The binder covers a surface made almost entirely of loops on its target, a bacterial MOSC domain-containing protein. Prolines, isoleucines and exposed backbone provide places to pack and hydrogen-bond, while arginines and lysines add positive charge.

Target sequence: MKQSKVYAVIQGKMAPGVITRDGFLGEDRRNLVDILTTDDGEARRLGYGHQDIARRMVELRDAGLSGLGEFLDVAPHFEVRVDSVRGKLPCPFGDPGIFQKTNTTVRNKRLGREVTYTDLHIHLIGSHGFYEGKGSPFRLEPAELAEVLEAEKGLV

Starting minibinder, 92 residues: QRVNGLSREEFLEELRELEIFLYALYEEEIEDKEDLKEQAKKMAKMFAKLGVDEGFADEVLREIDESDDPEEVIDRKLDEGLAEVYANLEAQ

Computed backbone of the complex, before any changes:
């Protein structure tokens, strides 16, 4: 898909060493617009809105905050750990805001699966439908994320 | 409406530069107190452009000098300064 000049500039800033050391795309060579469109189409096909996924991520992170870096039981069948480390992460899309390096690990005991995500992921998914590039160590697959977190379906 | 003489667009440009500076500051993992003070001075100039009171810089430098944990001081003072910057952005 042809990509606007604005999105081409944003994508250029997602390369390693431009804004962040590792960048945001890994080995994904697609245009950013195609990455966004493909992940949006996959989430919609499965009945999830990006904001519904992001809201669920916030709910589980908030439930785990008082554990102070240890796993807490979160009803009905989750364990959640929230770790904060020194550091700040900017938005690669240029939105105002800088994000604490906070990692949330959610274990779904019913499914025997877990995911780890950051406060920046919450922002990127909720505001931009961006799950990072395929091959990025920070890539989150929309279907896996929504399933493990048991996000509410709200997209028709 | 302007903050410290900046239009919204100008404010956002300065804010973006501050945000990238802060990312880089943390990636350098500076632990030396005098090096941290030099970075705090640069940071304070950027905050001042965004409407944060210049007395903030002196406060940060004094707290770094007095602390056994100057990295904690930087983290806390950065969060205080950023909160003011984002409030100024919303006032536009």

All structures and outcomes here come from computation, and no affinity is measured.

At the start, binder helix 1 runs from Leu12 and Leu15, which lie against target Pro96, to Glu27, which pairs with target Arg21 and Lys101. Binder helix 4 brings Glu71, Asp75 and Asp79 to target Arg86 and Lys88, and lays Leu82, Tyr86 and Leu89 along target Pro96 to Ile98. All mutations are in the binder.

Trial 1 is p.Arg16Gln/p.Ala24Arg, and what it does, basically, is boost predicted binding by a wide margin. Binder Arg16 hydrogen-bonds to the backbone of target Cys91, whereas Gln16 bonds to target Lys13. Binder Ala24 has no steady partner, but the longer Arg24 reaches the backbone of target Val18, and binder Ile20 now rests against target Ile19. A better hold on that loop may explain the gain, though neither mutation is isolated. Both carry forward.

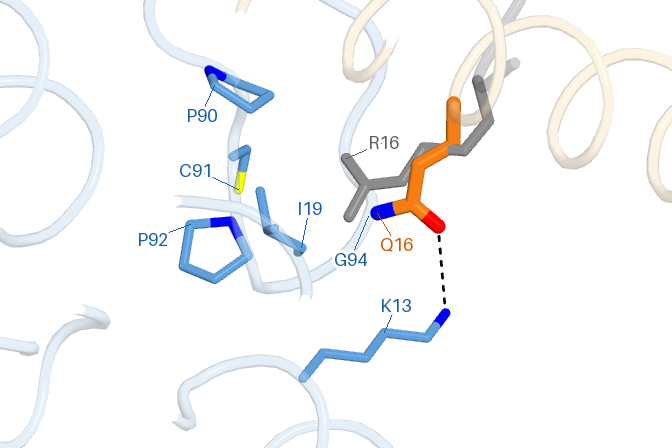
The p.Arg16Gln site, with the old side chain gray, the new one orange, and target residues including Lys13 and Cys91 blue. Each close-up shows one of several predicted models, with close polar atoms joined by dashes; only those that persist from model to model count as bonds in the text.

Under p.Gln16Ile/p.Tyr26His, in trial 2, predicted binding is far worse than for the best design so far. Isoleucine cannot make the hydrogen bond from binder Gln16 to target Lys13, and histidine offers less surface than binder Tyr26 to target Arg86, Gly87 and Lys88. The variant has no reliable placement, so either loss could be responsible.

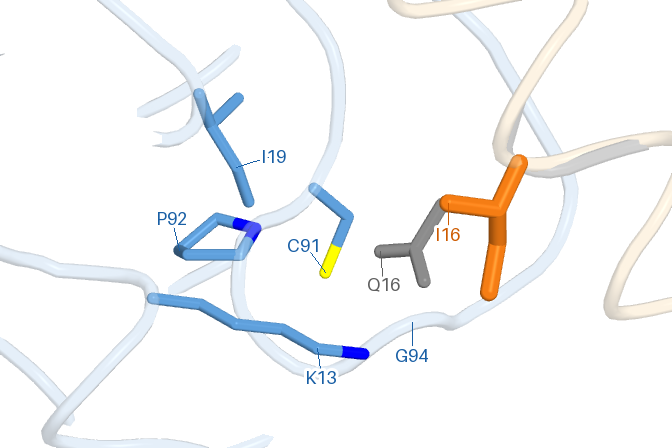
The p.Gln16Ile site near target Lys13 and Cys91, with the variant laid onto the earlier design's pose.

In trial 3, the predicted interface score for p.Arg24Val is far worse than that of the best design so far. Binder Arg24 bonds to the backbone of target Val18, and with valine the binder finds no dependable position. A short, beta-branched side chain may both fall short of the loop and suit the helix poorly, so arginine stays.

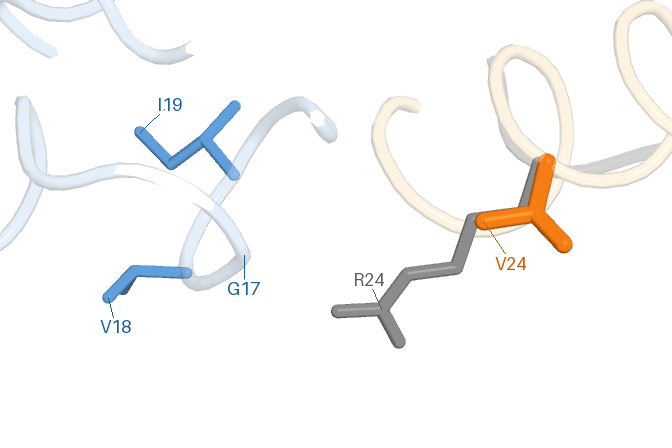
The p.Arg24Val site beside target Gly17, Val18 and Ile19.

Predicted binding with p.Leu12Asp worsens sharply in trial 4. Binder Leu12 covers the nonpolar ring of target Pro96. Aspartate is shorter and costly to strip of water, which probably makes it a poor partner for proline, although the modelled complex is too uncertain to show its contacts.

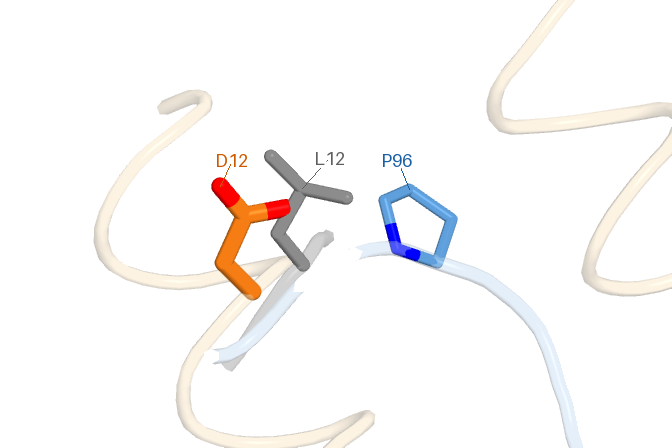
The p.Leu12Asp site beside target Pro96.

What p.Glu19Tyr does in trial 5 is greatly reduce predicted binding. Binder Glu19 hydrogen-bonds to the backbone of target Gly97 and fits against Gly97 and Ile98. No credible arrangement emerges with tyrosine, whose rigid ring may be too bulky so close to the loop.

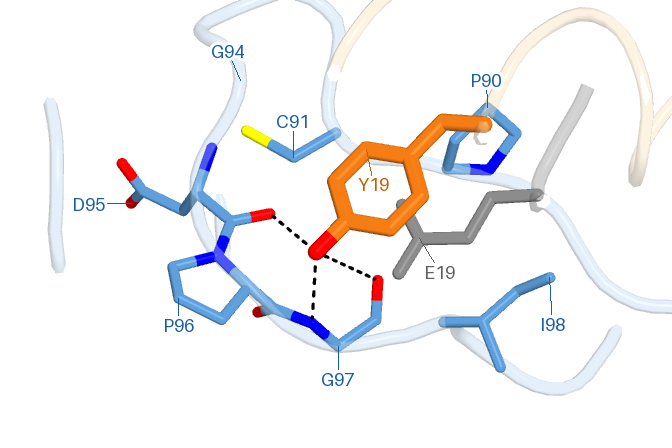
The p.Glu19Tyr site with target Pro90, Pro96, Gly97 and Ile98.

Under p.Leu22Ile, in trial 6, modelled binding is better. Binder Leu22 touches only target Ile98, while Ile22 keeps that contact and adds target Lys88. Moving the branch nearer the backbone seems to let a side chain of the same size meet the hydrocarbon stem of the lysine. Ile22 joins Gln16 and Arg24 in the best design so far.

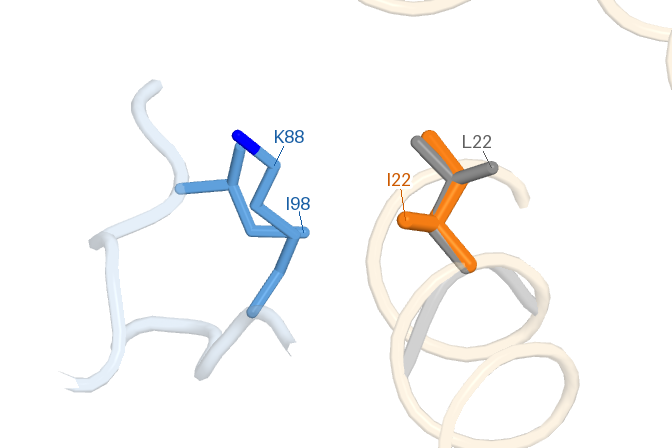
The p.Leu22Ile site with target Lys88 and Ile98.

For p.Glu27Leu, trial 7, the computed interface rates far below that of the best design so far. Binder Glu27 forms salt bridges with target Arg21 and Lys101. Leucine still leans on Arg21 but makes neither bridge, which suggests that nonpolar contact cannot replace a negative charge at this basic patch.

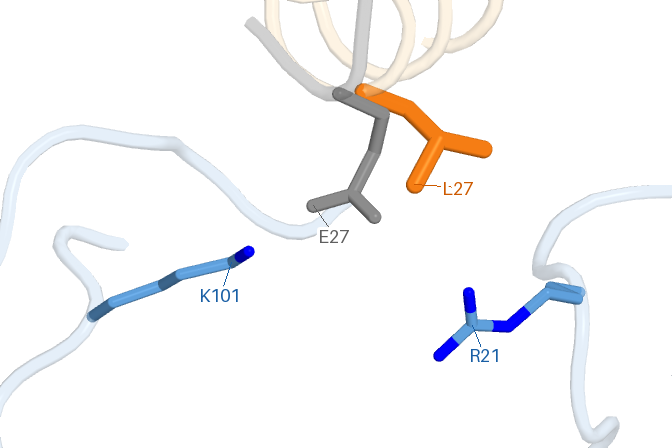
The p.Glu27Leu site facing target Arg21 and Lys101.

Expected binding with p.Ile20Trp/p.Asp75Leu worsens in trial 8. Binder Trp20 keeps the contact of Ile20 with target Ile19 and extends to Pro90, but binder Leu75 only grazes target Arg86, where Asp75 makes a salt bridge. Nearby contacts shift too: binder Glu19 gains target Pro96, while binder Gln16 and Ile22 lose target Lys13 and Lys88, respectively. The missing charge pair and crowding by tryptophan are both plausible causes.

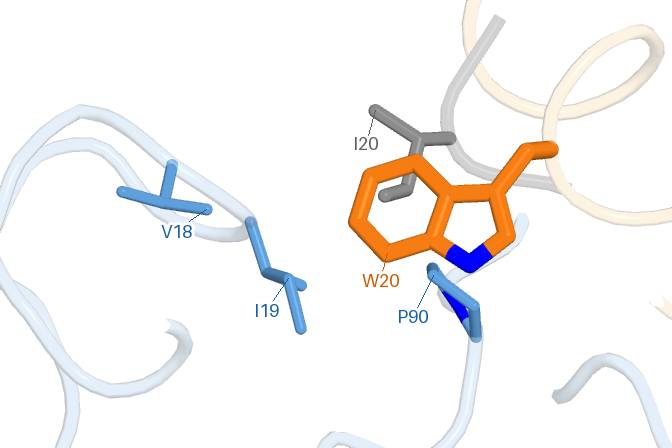
The p.Ile20Trp site with target Val18, Ile19 and Pro90.

Trial 9 makes p.Tyr26Asp, and its effect is basically a large drop in predicted binding. Binder Tyr26 lies along target Arg86, Gly87 and Lys88. Aspartate gains a salt bridge to Arg86 and still touches Gly87, but leaves Lys88. Binder Ile22 also loses target Lys88, and binder Asp75 no longer packs against Arg86. Covering this loop appears to matter more than adding another acid beside it.

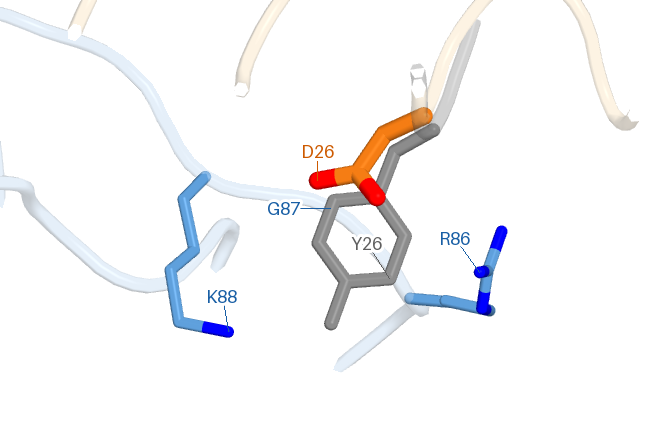
The p.Tyr26Asp site along target Arg86, Gly87 and Lys88.

Under p.Glu27Lys/p.Glu71Gln, in trial 10, binding is predicted to be far worse. Lysine puts a positive charge where binder Glu27 pairs with target Arg21 and Lys101, and glutamine neutralizes the acid lying against target Arg86. Repulsion is a reasonable inference, but there is no trustworthy structure to check it against.

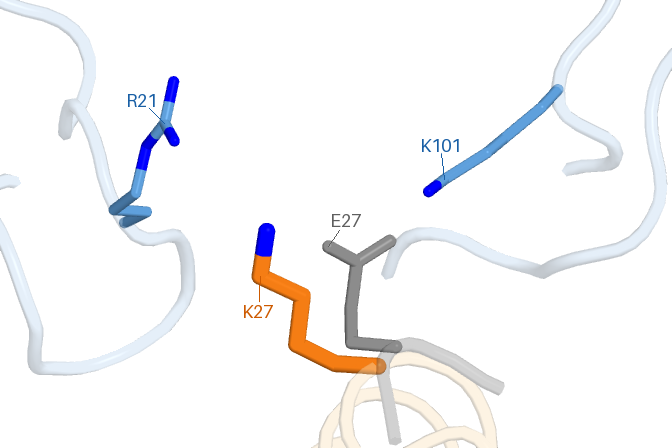
The p.Glu27Lys site facing target Arg21 and Lys101.

In trial 11, the predicted interface score for p.Leu12Arg/p.Glu27Ile falls far short of the best design so far. The binder gives up both its nonpolar partner for target Pro96 and its acid for target Arg21 and Lys101, and its placement becomes uncertain. Trials 4 and 7 show that each position is sensitive alone, so both may contribute.

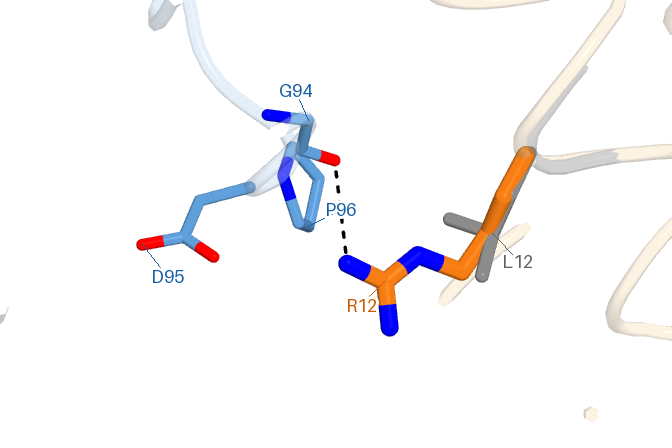
The p.Leu12Arg site near target Gly94, Asp95 and Pro96.

Computed binding with p.Tyr26Met/p.Glu27Asn worsens greatly in trial 12. A flexible methionine replaces the ring along target Arg86 to Lys88, and neutral asparagine cannot form salt bridges with target Arg21 and Lys101. The new contacts cannot be read with confidence. Losing the acid could be enough, so this says little about methionine itself.

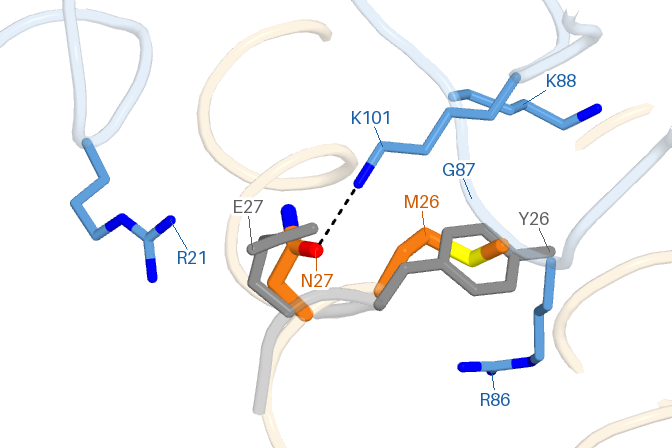
The p.Tyr26Met/p.Glu27Asn sites with target Arg21, Arg86, Gly87, Lys88 and Lys101.

What p.Glu27Met/p.Glu71Asp does in trial 13 is reduce predicted binding. Binder Met27 merely brushes target Arg21 and Lys101, giving up the salt bridges. Binder Asp71 keeps the contact of Glu71 with target Arg86 and adds a salt bridge there. That pairing may offset part of the loss, since the decline is milder than in trial 7, but methionine may also be better tolerated than leucine.

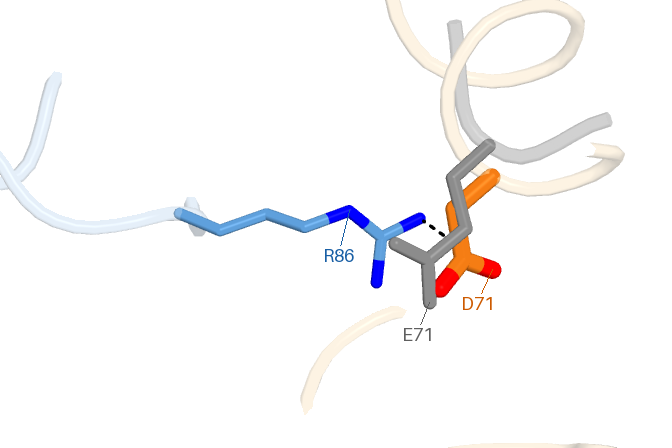
The p.Glu71Asp site beside target Arg86.

Under p.Glu19Tyr/p.Tyr26Thr, in trial 14, modelled binding is far worse. Binder Tyr19 keeps the hydrogen bond to target Gly97 and spreads onto Pro90 and Pro96. Binder Thr26 still touches target Gly87, trading the rest of the tyrosine's packing for hydrogen bonds to Arg86 and Lys88. However, binder Leu12 and Leu15 both leave target Pro96, and binder Gln16 loses target Lys13. The new ring may displace that end of the helix, which would agree with trial 5.

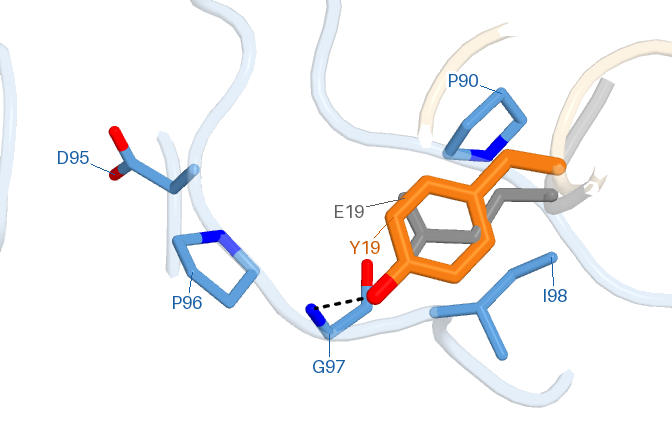
The p.Glu19Tyr site with target Pro90 and Asp95 to Ile98.

For p.Ile20Leu/p.Glu71Asp, trial 15, the computed interface rates about level with the best design so far. Binder Leu20 meets target Ile19 as isoleucine does, and binder Asp71 again adds a salt bridge to target Arg86. The hydrogen bonds from binder Gln16 to target Lys13 and from binder Arg24 to target Val18 disappear. These changes may cancel or may each matter little, and neither mutation is kept.

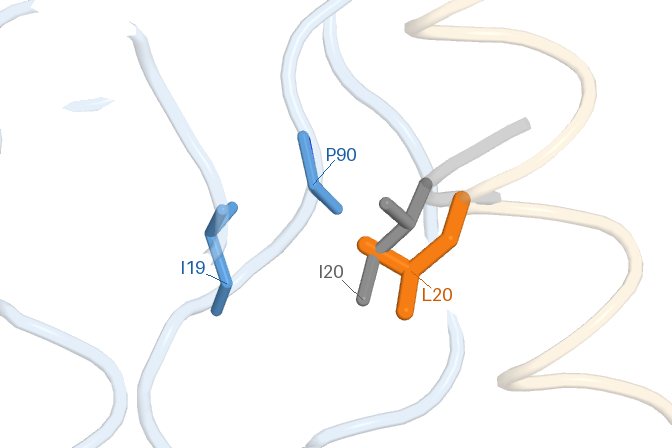
The p.Ile20Leu site beside target Ile19 and Pro90.

Predicted binding with p.Tyr23Ala/p.Leu78Ile improves in trial 16. Binder Tyr23 contacts target Ile19, Thr20, Leu89 and Pro90 and bonds to the backbone of Arg21, whereas alanine keeps only Leu89. Binder Ile78 reaches target Lys88, where Leu78 has no steady contact. Binder Gln16 adds packing against target Lys13 and a bond to the Cys91 backbone, binder Glu19 shifts its packing from target Gly97 to Pro90, and binder Arg24 loses its bond to target Val18. A smaller residue may let helix 1 settle differently, or Ile78 may supply the gain. Both mutations carry forward.

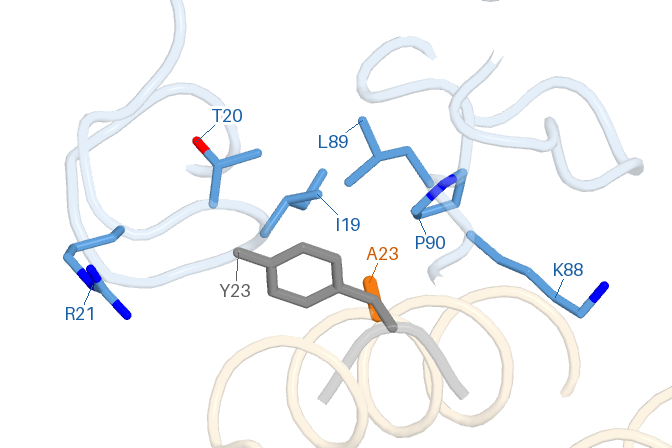
The p.Tyr23Ala site with target Ile19 to Arg21 and Lys88 to Pro90.

What p.Ile20Leu/p.Tyr26Leu does in trial 17 is leave predicted binding about as it is. Binder Leu20 retains target Ile19. Binder Leu26 covers target Gly87 and Lys88 as tyrosine does, and bonds to Arg86 through its own backbone, so an aromatic ring seems dispensable here. Binder Gln16 shifts toward target Gly94, and binder Glu19 moves its packing from target Pro90 back to Gly97. Neither mutation is kept.

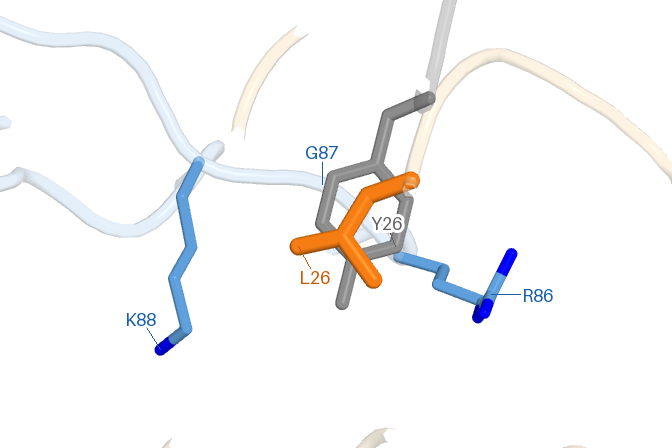
The p.Tyr26Leu site along target Arg86, Gly87 and Lys88.

The best design overall is that of trial 16, carrying p.Arg16Gln/p.Leu22Ile/p.Tyr23Ala/p.Ala24Arg/p.Leu78Ile. Its interface is modelled with confidence, and its predicted binding is far better than that of the start.

Final sequence: QRVNGLSREEFLEELQELEIFIARLYEEEIEDKEDLKEQAKKMAKMFAKLGVDEGFADEVLREIDESDDPEEVIDRKIDEGLAEVYANLEAQ

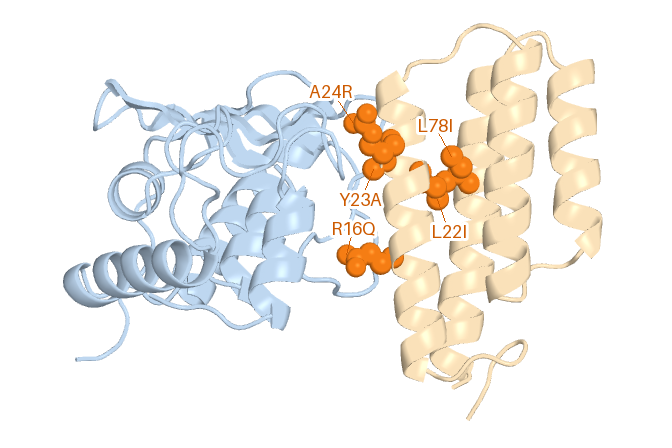
The whole final complex, with the target pale blue, the binder pale orange, and side chains that differ from the start as orange spheres.

Against this target, the predictions favor a binder that covers the loops with nonpolar side chains and meets the basic residues with acids. On helix 1, that means leucines at 12 and 15 for target Pro96, glutamate at 19 for the Gly97 backbone, isoleucine at 22 for Lys88 and Ile98, and glutamate at 27 for Arg21. Every variant lacking that last acid fares worse. Binder position 26 accepts tyrosine or leucine, and position 20 isoleucine or leucine. Binder Gln16 and Arg24 are favored as a pair, with the arginine ending up against target Gly17 and Ile19, and so are Ala23 and Ile78. On helix 4, the favored design keeps acids at 71, 75 and 79 for target Arg86 and Lys88, along with Leu82, Tyr86 and Leu89, though these three and Asp79 are never varied.

The predictions disfavor a charge at binder position 12, tyrosine at 19, valine at 24, aspartate at 26, and tryptophan at 20 combined with leucine at 75. They also caution against adding a salt bridge or a larger side chain at the expense of the packing its neighbors already make.